The target is a bacterial anti-sigma factor antagonist.

Target sequence: MELITEKQSEVVVFKLKGRLDALTAPEFEQKCLKWLETGESRFAVDLGELEYISSAGIRSILLIAKRLKAQDGGLAFSRISGMVEKVFNIAGIYSLFPMCASLDEAAAQLKP

Starting nanobody, numbered sequentially along its chain: EVQLVESGGGLVQAGGSLRLSCVASGIEKFKQHTAWYRQPPGNERDWVATISLIRETYADSVKGRFTVSRDNAKNTLYLQMNSLEPEDTATYYCWDRPRHIWGQGTLVTVSS

The two are predicted to dock like this:
């Protein structure tokens, strides 16, 4: 899994490429927790190049979402499609998050 | 077959106003999350505004000048554009999250 992350104004942006599964979810979690430790609580995650997500990946997303909510923040996604979108729907979590067509839109949904 | 149809574009002088409309053909209604995007000539498509169940959000470049709204009875999304500038020249598109579809676009040209 390739993971690019950067601070953009009041939001941290994550770009995921490849797979979010049991082998790669720990890296995603560690990056998210590191940003949480610095006081960041608003994450926008672009899924446009994510090819696959497993149940382990879903659990990692839910863990991070809970942590962000505890800090009065949140998690939003951009460019969900294909198999990843189907997995979000089957897991019953698609409606829990802002789903946007761009990272700029997703970041804006997270601002207070 | 479901289509989104934008209308209301045209030529307007700087400082002028236009109201764009987006109507969904078919039986499905706009629901939770719909947005306006624009594509300036020769550039990528940029986010303009989003309306959700709980709030309206805007790109910084249009905040205070543009207002997004929805008429559920007419199944129509609106973009009221005031104080138009030449930089607002673009093809404007609506986007419907539940259906992952774009409209055909309506051209707005702002002359100085």
């Amino acid at each position: 899994m390739e993971l690019i992350t950067e601070k953009q104004s009041e939001v941290v942006v994550f770009k995921l490429k490849g797979r979010l599964d049991a082998l790669t979810a720990p890296e995603f979690e560690q990056k998210c927790l590191k940003w949480l430790e610095t006081g960041e609580s608003r994450f926008a995650v672009d899924l446009g190049e994510l090819e696959y997500i497993s149940s382990a990946g879903i659990r990692s997303i839910l863990l991070i979402a809970k942590r962000l909510k505890a800090q009065d923040g949140g998690l939003a996604f951009s460019r969900i499609s294909g198999m990843v979108e189907k997995v979000f729907n089957i897991a019953g979590i698609y409606s829990l998050f802002p789903m946007c067509a761009s990272l700029d839109e997703a970041a804006a949904q997270l601002k207070p | 077959e479901v289509q989104l149809v934008e209308s209301g574009g045209g030529l307007v002088q700087a400082g002028g106003s236009l109201r764009l409309s987006c109507v969904a053909s078919g039986i499905e209604k706009f629901k939770q999350h719909t947005a306006w995007y624009r594509q300036p000539p020769g550039n990528e498509r940029d986010w303009v505004a989003t309306i959700s169940l709980i709030r309206e959000t805007y790109a910084d470049s249009v905040k205070g000048r543009f207002t997004v709204s929805r008429d559920n009875a007419k199944n129509t999304l609106y973009l009221q554009m005031n104080s138009l500038e030449p930089e607002d020249t673009a093809t404007y598109y609506c986007w419907d999250r539940p259906r992952h579809i774009w409209g055909q676009g309506t051209l707005v040209t702002v002359s100085s």

All structures and binding effects here are predicted by computation, and none is measured in an experiment.

## Design 1: W95F

Binder Trp95, in CDR3, rests against Cys100 and Ala101 in a target loop. With phenylalanine in its place, the design comes out far behind the starting nanobody in the prediction. The complex has no reliable placement, so there are no new contacts to read. The smaller ring may offer too little surface in these particular surroundings. The starting nanobody remains the reference, the best design so far, on which the next swap is made.

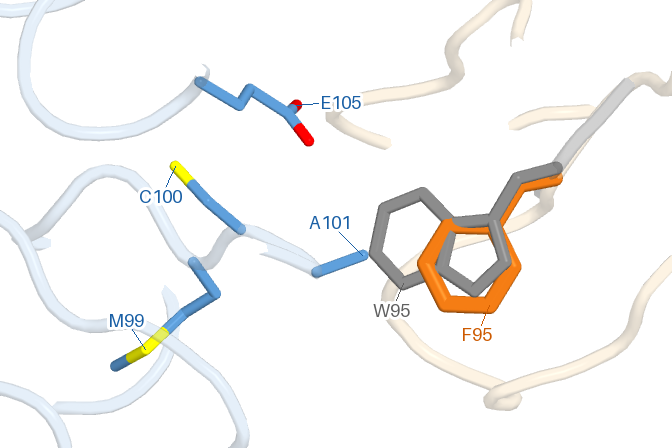
W95F beside target Met99, Cys100, Ala101 and Glu105, with the old side chain gray, the new one orange and target residues blue. Only one of the repeated predictions is pictured each time, with dashes for its possible hydrogen bonds; the text counts only contacts that most of the models share.

## Design 2: R55Q

In CDR2, binder Arg55 hydrogen-bonds to the backbone of target Ala108, Gln109 and Lys111 and lies against Gln109. The glutamine version falls far behind in the prediction, and its position on the target is uncertain. Backbone carbonyls at the end of a helix suit a positive hydrogen-bond donor, and the shorter, neutral glutamine probably cannot serve them as arginine does. Arg55 stays.

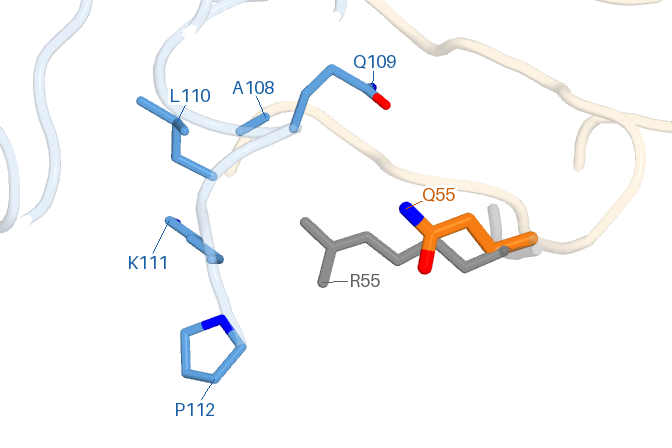
R55Q with the target stretch from Ala108 to Pro112.

## Design 3: A35V and R97V

Binder Ala35, in CDR1, only grazes target Glu105, while Arg97 in CDR3 leans on target Met99. Changing both to valine puts the design far behind in the prediction, with no dependable arrangement of the complex. Valine branches close to the backbone and could crowd either site, but the two swaps cannot be judged separately. Neither is kept.

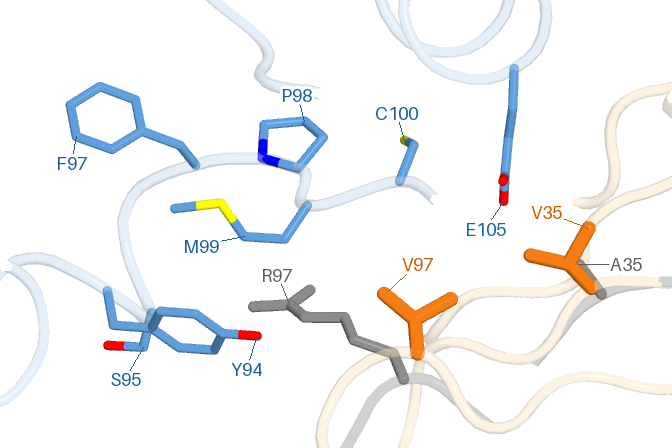
A35V and R97V laid onto the earlier design's pose, with target Tyr94, Met99, Glu105 and their neighbors.

## Design 4: H100N

Binder His100, in CDR3, sits against target Ile80 and Glu85 and hydrogen-bonds to Glu85 and Tyr94. Asparagine here comes out ahead in the prediction.

The new side chain only brushes Ile80 and Glu85, so its own contacts do not explain the gain. In the binder framework, however, Tyr37 adds a hydrogen bond to the backbone of target Ala101, and Trp47 now meets target Asp104. Replacing the ring may let the nanobody settle differently. This design becomes the reference.

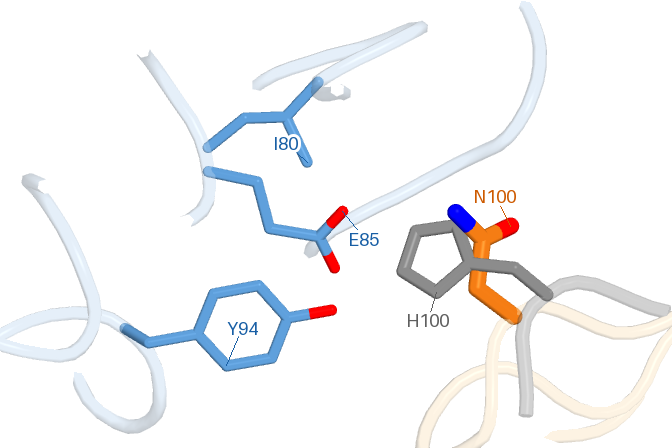
H100N near target Ile80, Glu85 and Tyr94.

## Design 5: R55V

In the new reference, binder Arg55 hydrogen-bonds to the backbone of target Ala108, Gln109, Lys111 and Pro112. The prediction places a valine at this position far behind and yields no trustworthy complex. Valine is short and has no side-chain donor, so the loss fits the idea that arginine's reach and hydrogen bonds anchor the binder at the target's C-terminal end. The swap is dropped.

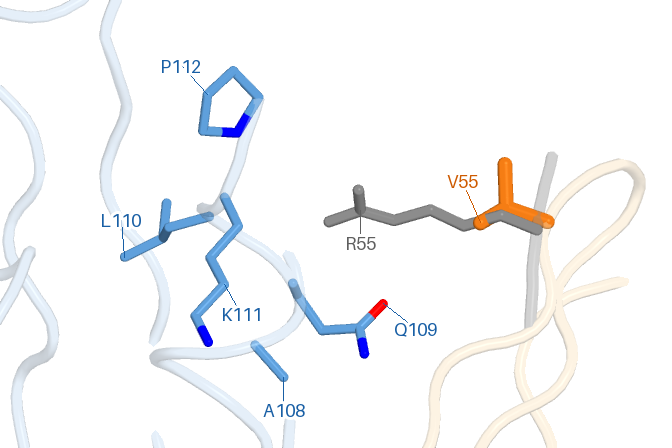
R55V alongside target Ala108, Gln109, Leu110, Lys111 and Pro112.

## Design 6: P98A

Binder Pro98 lies in CDR3 and has no lasting contact with the target. The design with alanine comes out ahead in the prediction.

Ala98 also stays clear of the target, but nearby binder Asn100 gains a hydrogen bond to the backbone of target Ile80. Proline restricts backbone geometry, so removing it may let the loop present its neighbors more favorably. The reference now carries H100N and P98A.

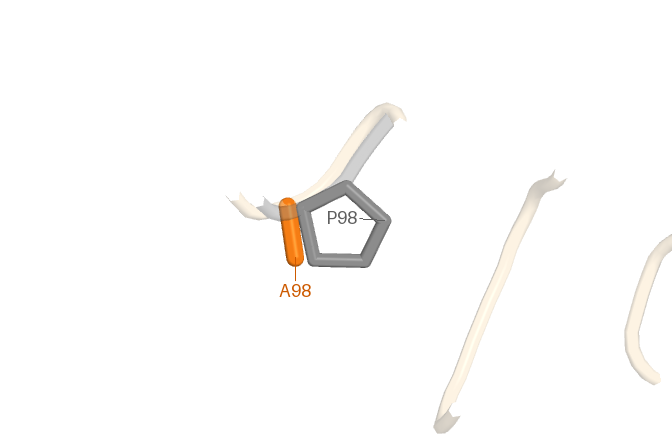
P98A, with no target residue close enough to be drawn.

## Design 7: R97S

Binder Arg97 now lies against target Tyr94 and Met99 and hydrogen-bonds to the backbone of Tyr94 and Phe97, while its own backbone bonds to Tyr94. Shortening it to serine moves the design ahead in the prediction.

Of those contacts, Ser97 retains just the bond from its own backbone to Tyr94. Binder His33 loses a hydrogen bond to target Glu105 but settles against target Pro98 and Met99, and binder Thr50 gains contact with target Gln109. A small residue at 97 may give neighboring loops room to fit the surface, outweighing what arginine supplied. R97S joins the reference.

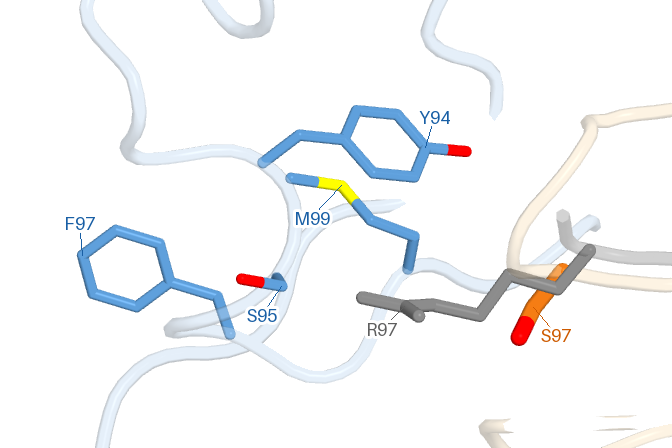
R97S among target Tyr94, Ser95, Phe97 and Met99.

## Design 8: S97I

This design puts isoleucine in place of binder Ser97, whose backbone hydrogen-bonds to target Tyr94. It lands far behind in the prediction, and no convincing binding position emerges. Size alone is an unlikely cause, since the longer arginine was accommodated. More plausibly, a nonpolar branch next to the backbone fits poorly here, as may also have been true of valine in design 3. Serine is retained.

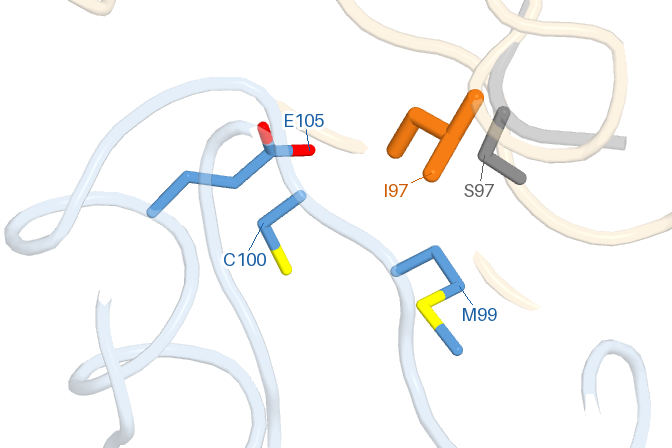
S97I laid onto the earlier design's pose, with target Met99, Cys100 and Glu105.

## Design 9: N100R

Binder Asn100 hydrogen-bonds to the backbone of target Ile80, and it both touches and hydrogen-bonds to Glu85. With arginine instead, the design comes out behind in the prediction.

Arg100 forms a salt bridge with Glu85 and lies against Glu85 and Tyr94. The bond to Ile80 is gone, though, as is the one from binder Tyr37 to the backbone of target Ala101. A surface charge pair competes with water and may not repay the cost of fitting in a long side chain. The reference keeps Asn100.

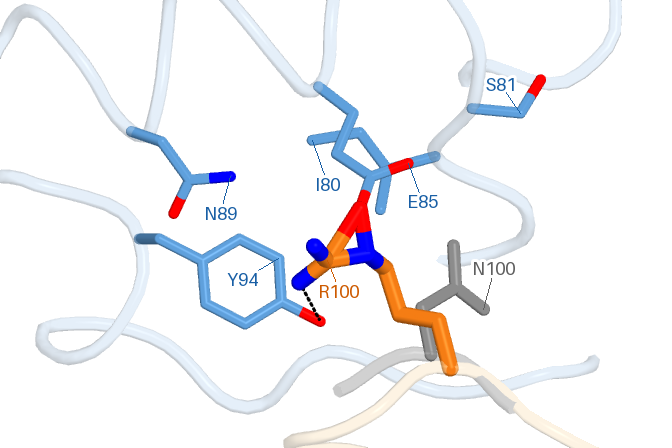
N100R with target Ile80, Ser81, Glu85, Asn89 and Tyr94.

## Design 10: T50D and R55S

Both swaps are in CDR2. Binder Thr50 hydrogen-bonds to target Glu105 and contacts Glu105 and Gln109, while Arg55 lies along Gln109 and bonds to the backbone of Gln109 and Lys111. Aspartate and serine together come out far behind in the prediction, leaving the complex unresolved. Aspartate would put a negative charge beside Glu105, and serine lacks arginine's reach. Either could be responsible, and both are discarded.

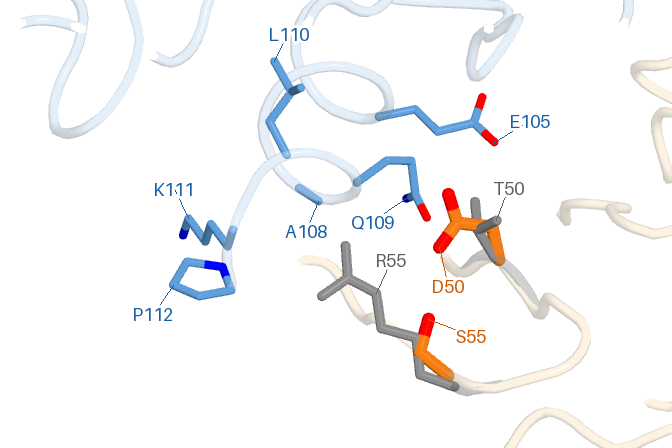
T50D and R55S laid onto the earlier design's pose, with target Glu105 and Ala108 through Pro112.

## Design 11: N100L

Leucine replaces binder Asn100, which hydrogen-bonds to target Glu85 and the Ile80 backbone. The prediction has this design about level with the reference.

Leu100 makes nonpolar contact with Ile80 and Glu85. Elsewhere, binder Tyr37 loses its bond to the backbone of target Ala101, and binder Arg55 no longer rests on target Gln109. Leucine is close to asparagine in size, and its packing may offset the missing hydrogen bonds, which suggests that fit matters more than polarity here. The reference is unchanged.

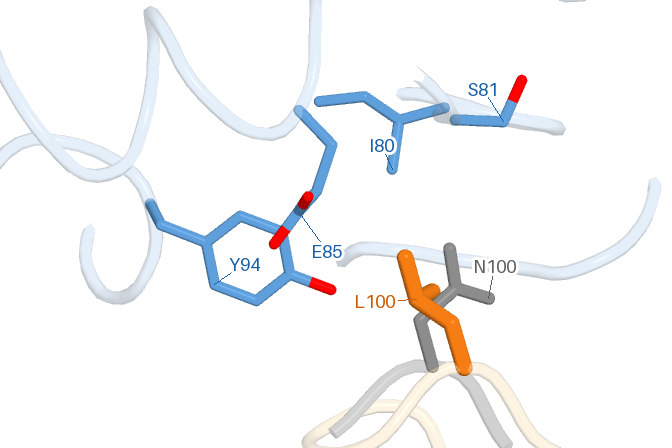
N100L next to target Ile80, Ser81, Glu85 and Tyr94.

## Design 12: H33M and W95Y

Binder His33, in CDR1, contacts target Pro98 and Met99 and hydrogen-bonds to the Met99 backbone. Binder Trp95 covers target Met99, Cys100 and Ala101. Methionine at 33 with tyrosine at 95 comes out ahead in the prediction.

Met33 spans target Pro98 and Gln109, while Tyr95 touches only Ala101. Binder Ser97 now hydrogen-bonds to the Met99 backbone, and binder Thr57 gains contact with target Ala108. A flexible methionine and a smaller ring may fit this surface better together, although neither swap can be credited alone. Both enter the reference.

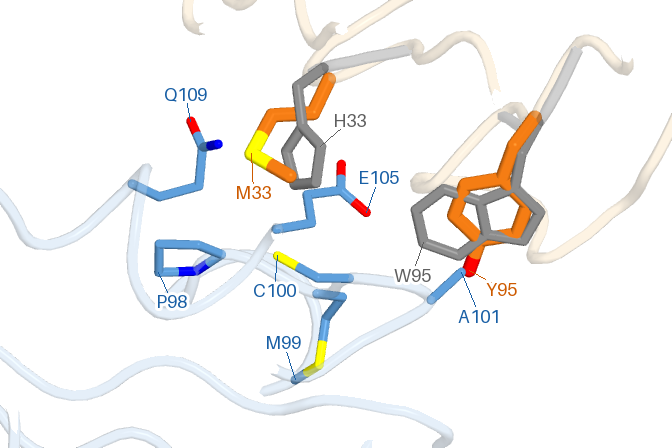
H33M and W95Y facing target Pro98 through Ala101, Glu105 and Gln109.

## Design 13: Y95F

Binder Tyr95 rests on target Ala101, and this swap removes its hydroxyl. The two designs come out roughly even in the prediction.

Phe95 makes the same contact, so the hydroxyl appears dispensable. Phenylalanine fell far behind in design 1, but positions 33, 97, 98 and 100 of the binder have since changed. Its effect seems to depend on those surroundings. Tyr95 stays in the reference.

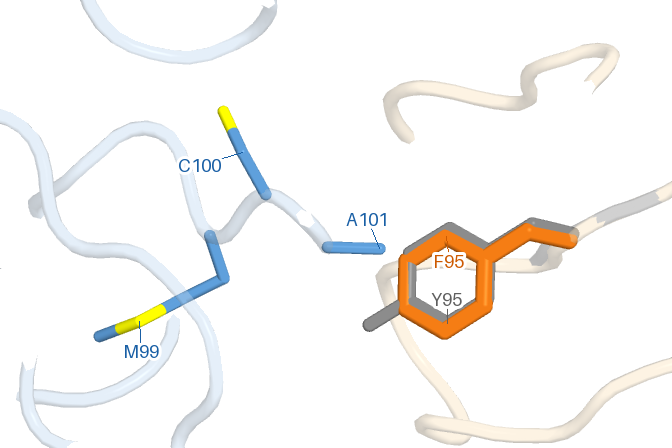
Y95F against target Met99, Cys100 and Ala101.

## Design 14: R99K

Binder Arg99, in CDR3, makes only glancing contact with target Glu85. Lysine leaves the design neither ahead nor behind in the prediction.

Lys99 is just as marginal to the interface, although binder Met33 picks up contact with target Met99. Exchanging one long, positive side chain for another probably matters little at this edge. The swap is not carried forward.

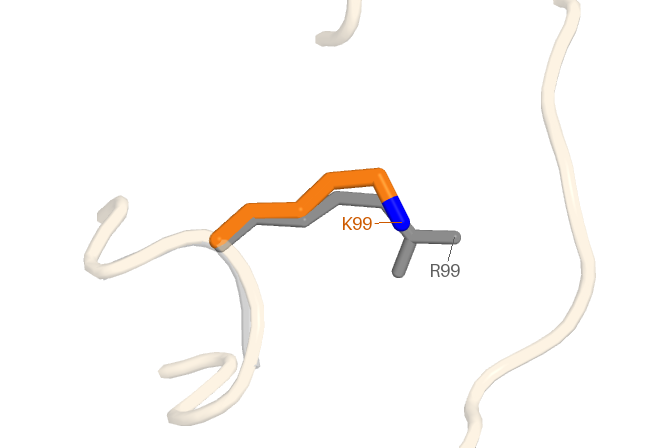
R99K, where no target residue lies near enough to appear.

## Design 15: Y95V

Valine replaces the ring of binder Tyr95, which lies on target Ala101. In the prediction, the design comes out far behind.

Val95 has no consistent target contact, and the surrounding interface rearranges. Binder Ser97 trades its backbone bond to target Tyr94 for a hydrogen bond to Glu105, while the backbone of binder Ala98 bonds to Tyr94 instead. Binder Tyr37 loses its bond to the Ala101 backbone, and Thr50 loses contact with target Gln109. Valine is probably too short to fill the space an aromatic ring occupies. The reference stands.

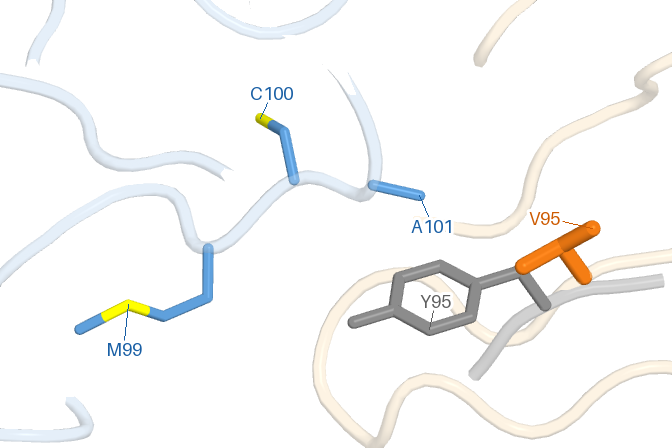
Y95V opposite target Met99, Cys100 and Ala101.

## Design 16: T57V and N100G

Binder Thr57, in CDR2, touches target Ala108 and hydrogen-bonds to Gln109. Binder Asn100 bonds to target Glu85 and the Ile80 backbone. The combination of valine and glycine trails far behind in the prediction.

Val57 still touches Ala108 but has no hydroxyl for Gln109, and Gly100 makes no persistent contact. Also lost are binder Thr50's contact with Gln109 and binder Ser97's bond to the target Met99 backbone. Separate patches seem to loosen at once, and each swap's share is unknown. Neither is adopted.

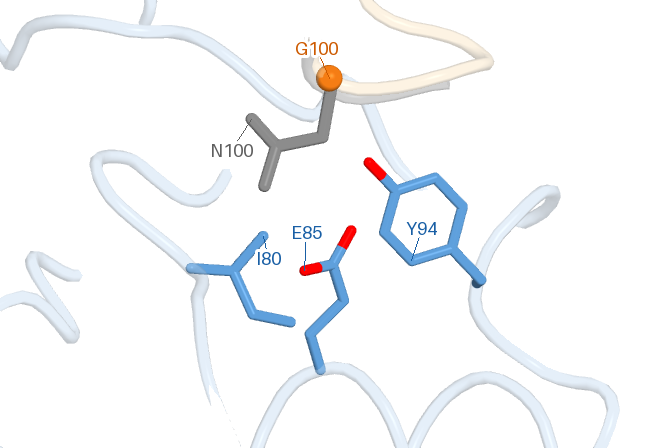
N100G with target Ile80, Glu85 and Tyr94.

## Design 17: S97M and N100P

Binder Ser97 bonds to target Tyr94 through its backbone and also bonds to the backbone of target Met99. Binder Asn100 engages target Ile80 and Glu85. With methionine and proline at these positions, the design finishes far behind in the prediction.

Met97 keeps the Tyr94 bond and lies against Tyr94 and Met99, but loses the bond to Met99. Pro100 only skims Glu85 and Tyr94. Extra bulk at 97, a stiffer loop at 100, or both could account for the result. The reference keeps serine and asparagine.

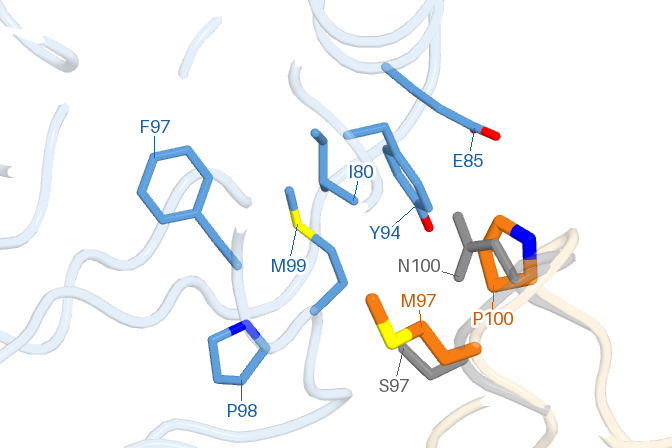
S97M and N100P among target Ile80, Glu85, Tyr94 and Phe97 through Met99.

## Design 18: T50Y

Binder Thr50 sits against Glu105 and Gln109 on a target helix and hydrogen-bonds to Glu105. Tyrosine sends the design far behind in the prediction, with no secure placement on the target. Tyrosine also has a hydroxyl, but carries it at the far end of a large ring, which probably does not fit so close to the helix. Thr50 remains.

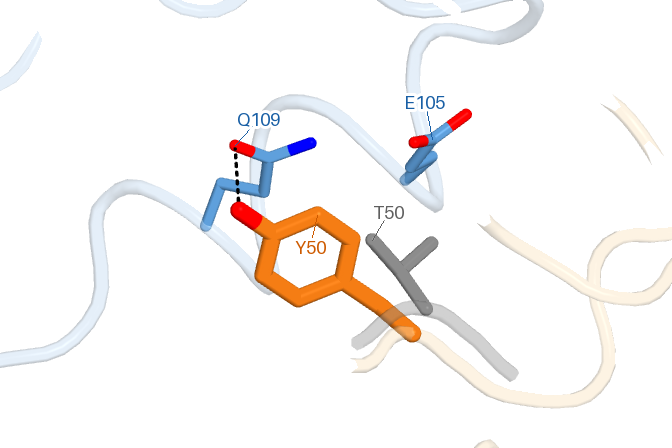
T50Y facing target Glu105 and Gln109.

## Design 19: S97T and R99T

Binder Ser97 hydrogen-bonds with target Tyr94 and the Met99 backbone, while binder Arg99 just reaches target Glu85. Threonine at both positions comes out behind in the prediction.

Thr97 preserves serine's bonds and adds contact with Met99, whereas Thr99 makes no regular contact. Binder Met33 also meets target Met99, and binder Thr57 leaves target Ala108. These shifts do not clearly explain the setback. A branch at 97 or the loss of a positive charge at 99 could contribute. Both swaps are left out.

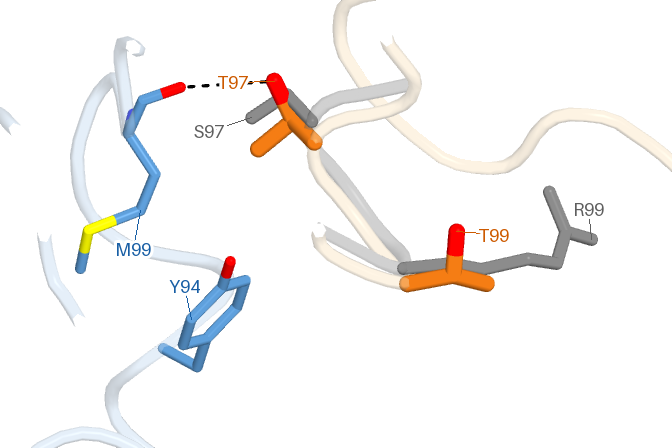
S97T and R99T with target Tyr94 and Met99.

## The resulting nanobody

The best design overall is design 12, which carries H33M, W95Y, R97S, P98A and H100N. It comes out far ahead of the starting nanobody in the prediction, and its interface is modelled with confidence.

Final sequence: EVQLVESGGGLVQAGGSLRLSCVASGIEKFKQMTAWYRQPPGNERDWVATISLIRETYADSVKGRFTVSRDNAKNTLYLQMNSLEPEDTATYYCYDSARNIWGQGTLVTVSS

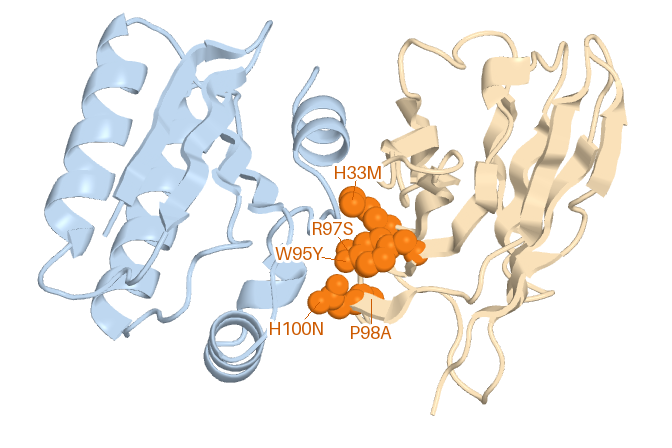
The whole final complex, with the target pale blue, the binder pale orange and side chains that differ from the start as orange spheres.

## What the predictions favor against this target

Along the target's C-terminal helix and tail, the predictions favor keeping the CDR2 contacts. Binder Arg55 supplies a long, positive donor for the backbone of Ala108, Gln109, Lys111 and Pro112, and every replacement tried falls far behind. Small hydroxyl-bearing residues appear to suit binder positions 50 and 57, facing target Glu105 and Gln109. A bulky ring at 50 is disfavored, and an acid there is suspect, though tested only in combination.

The binder framework contributes too. Tyr37 engages target Ala101, Ser102 and Glu105, Trp47 lies against Asp104, Glu105 and Ala108, and Trp102 touches Ala101. These aromatic residues are never swapped, so their importance is inferred from contacts alone.

Over the target loop from Pro98 to Ala101, the predictions favor an aromatic ring at binder position 95. Tyrosine and phenylalanine do about equally well in the final setting, where Met33 provides flexible nonpolar contact with target Pro98 and Gln109. Valine at 95 is best avoided.

In the rest of CDR3, they favor a small serine at 97, bonding with target Tyr94 and Met99, and alanine over proline at 98. Position 99 accepts arginine or lysine. Position 100, facing target Ile80 and Glu85, does best with a medium-sized asparagine or leucine. The choices to avoid are a branched nonpolar residue at 97 and arginine at 100, despite its salt bridge. Designs with glycine or proline at 100 also fall far behind in the prediction, although each carries a second swap.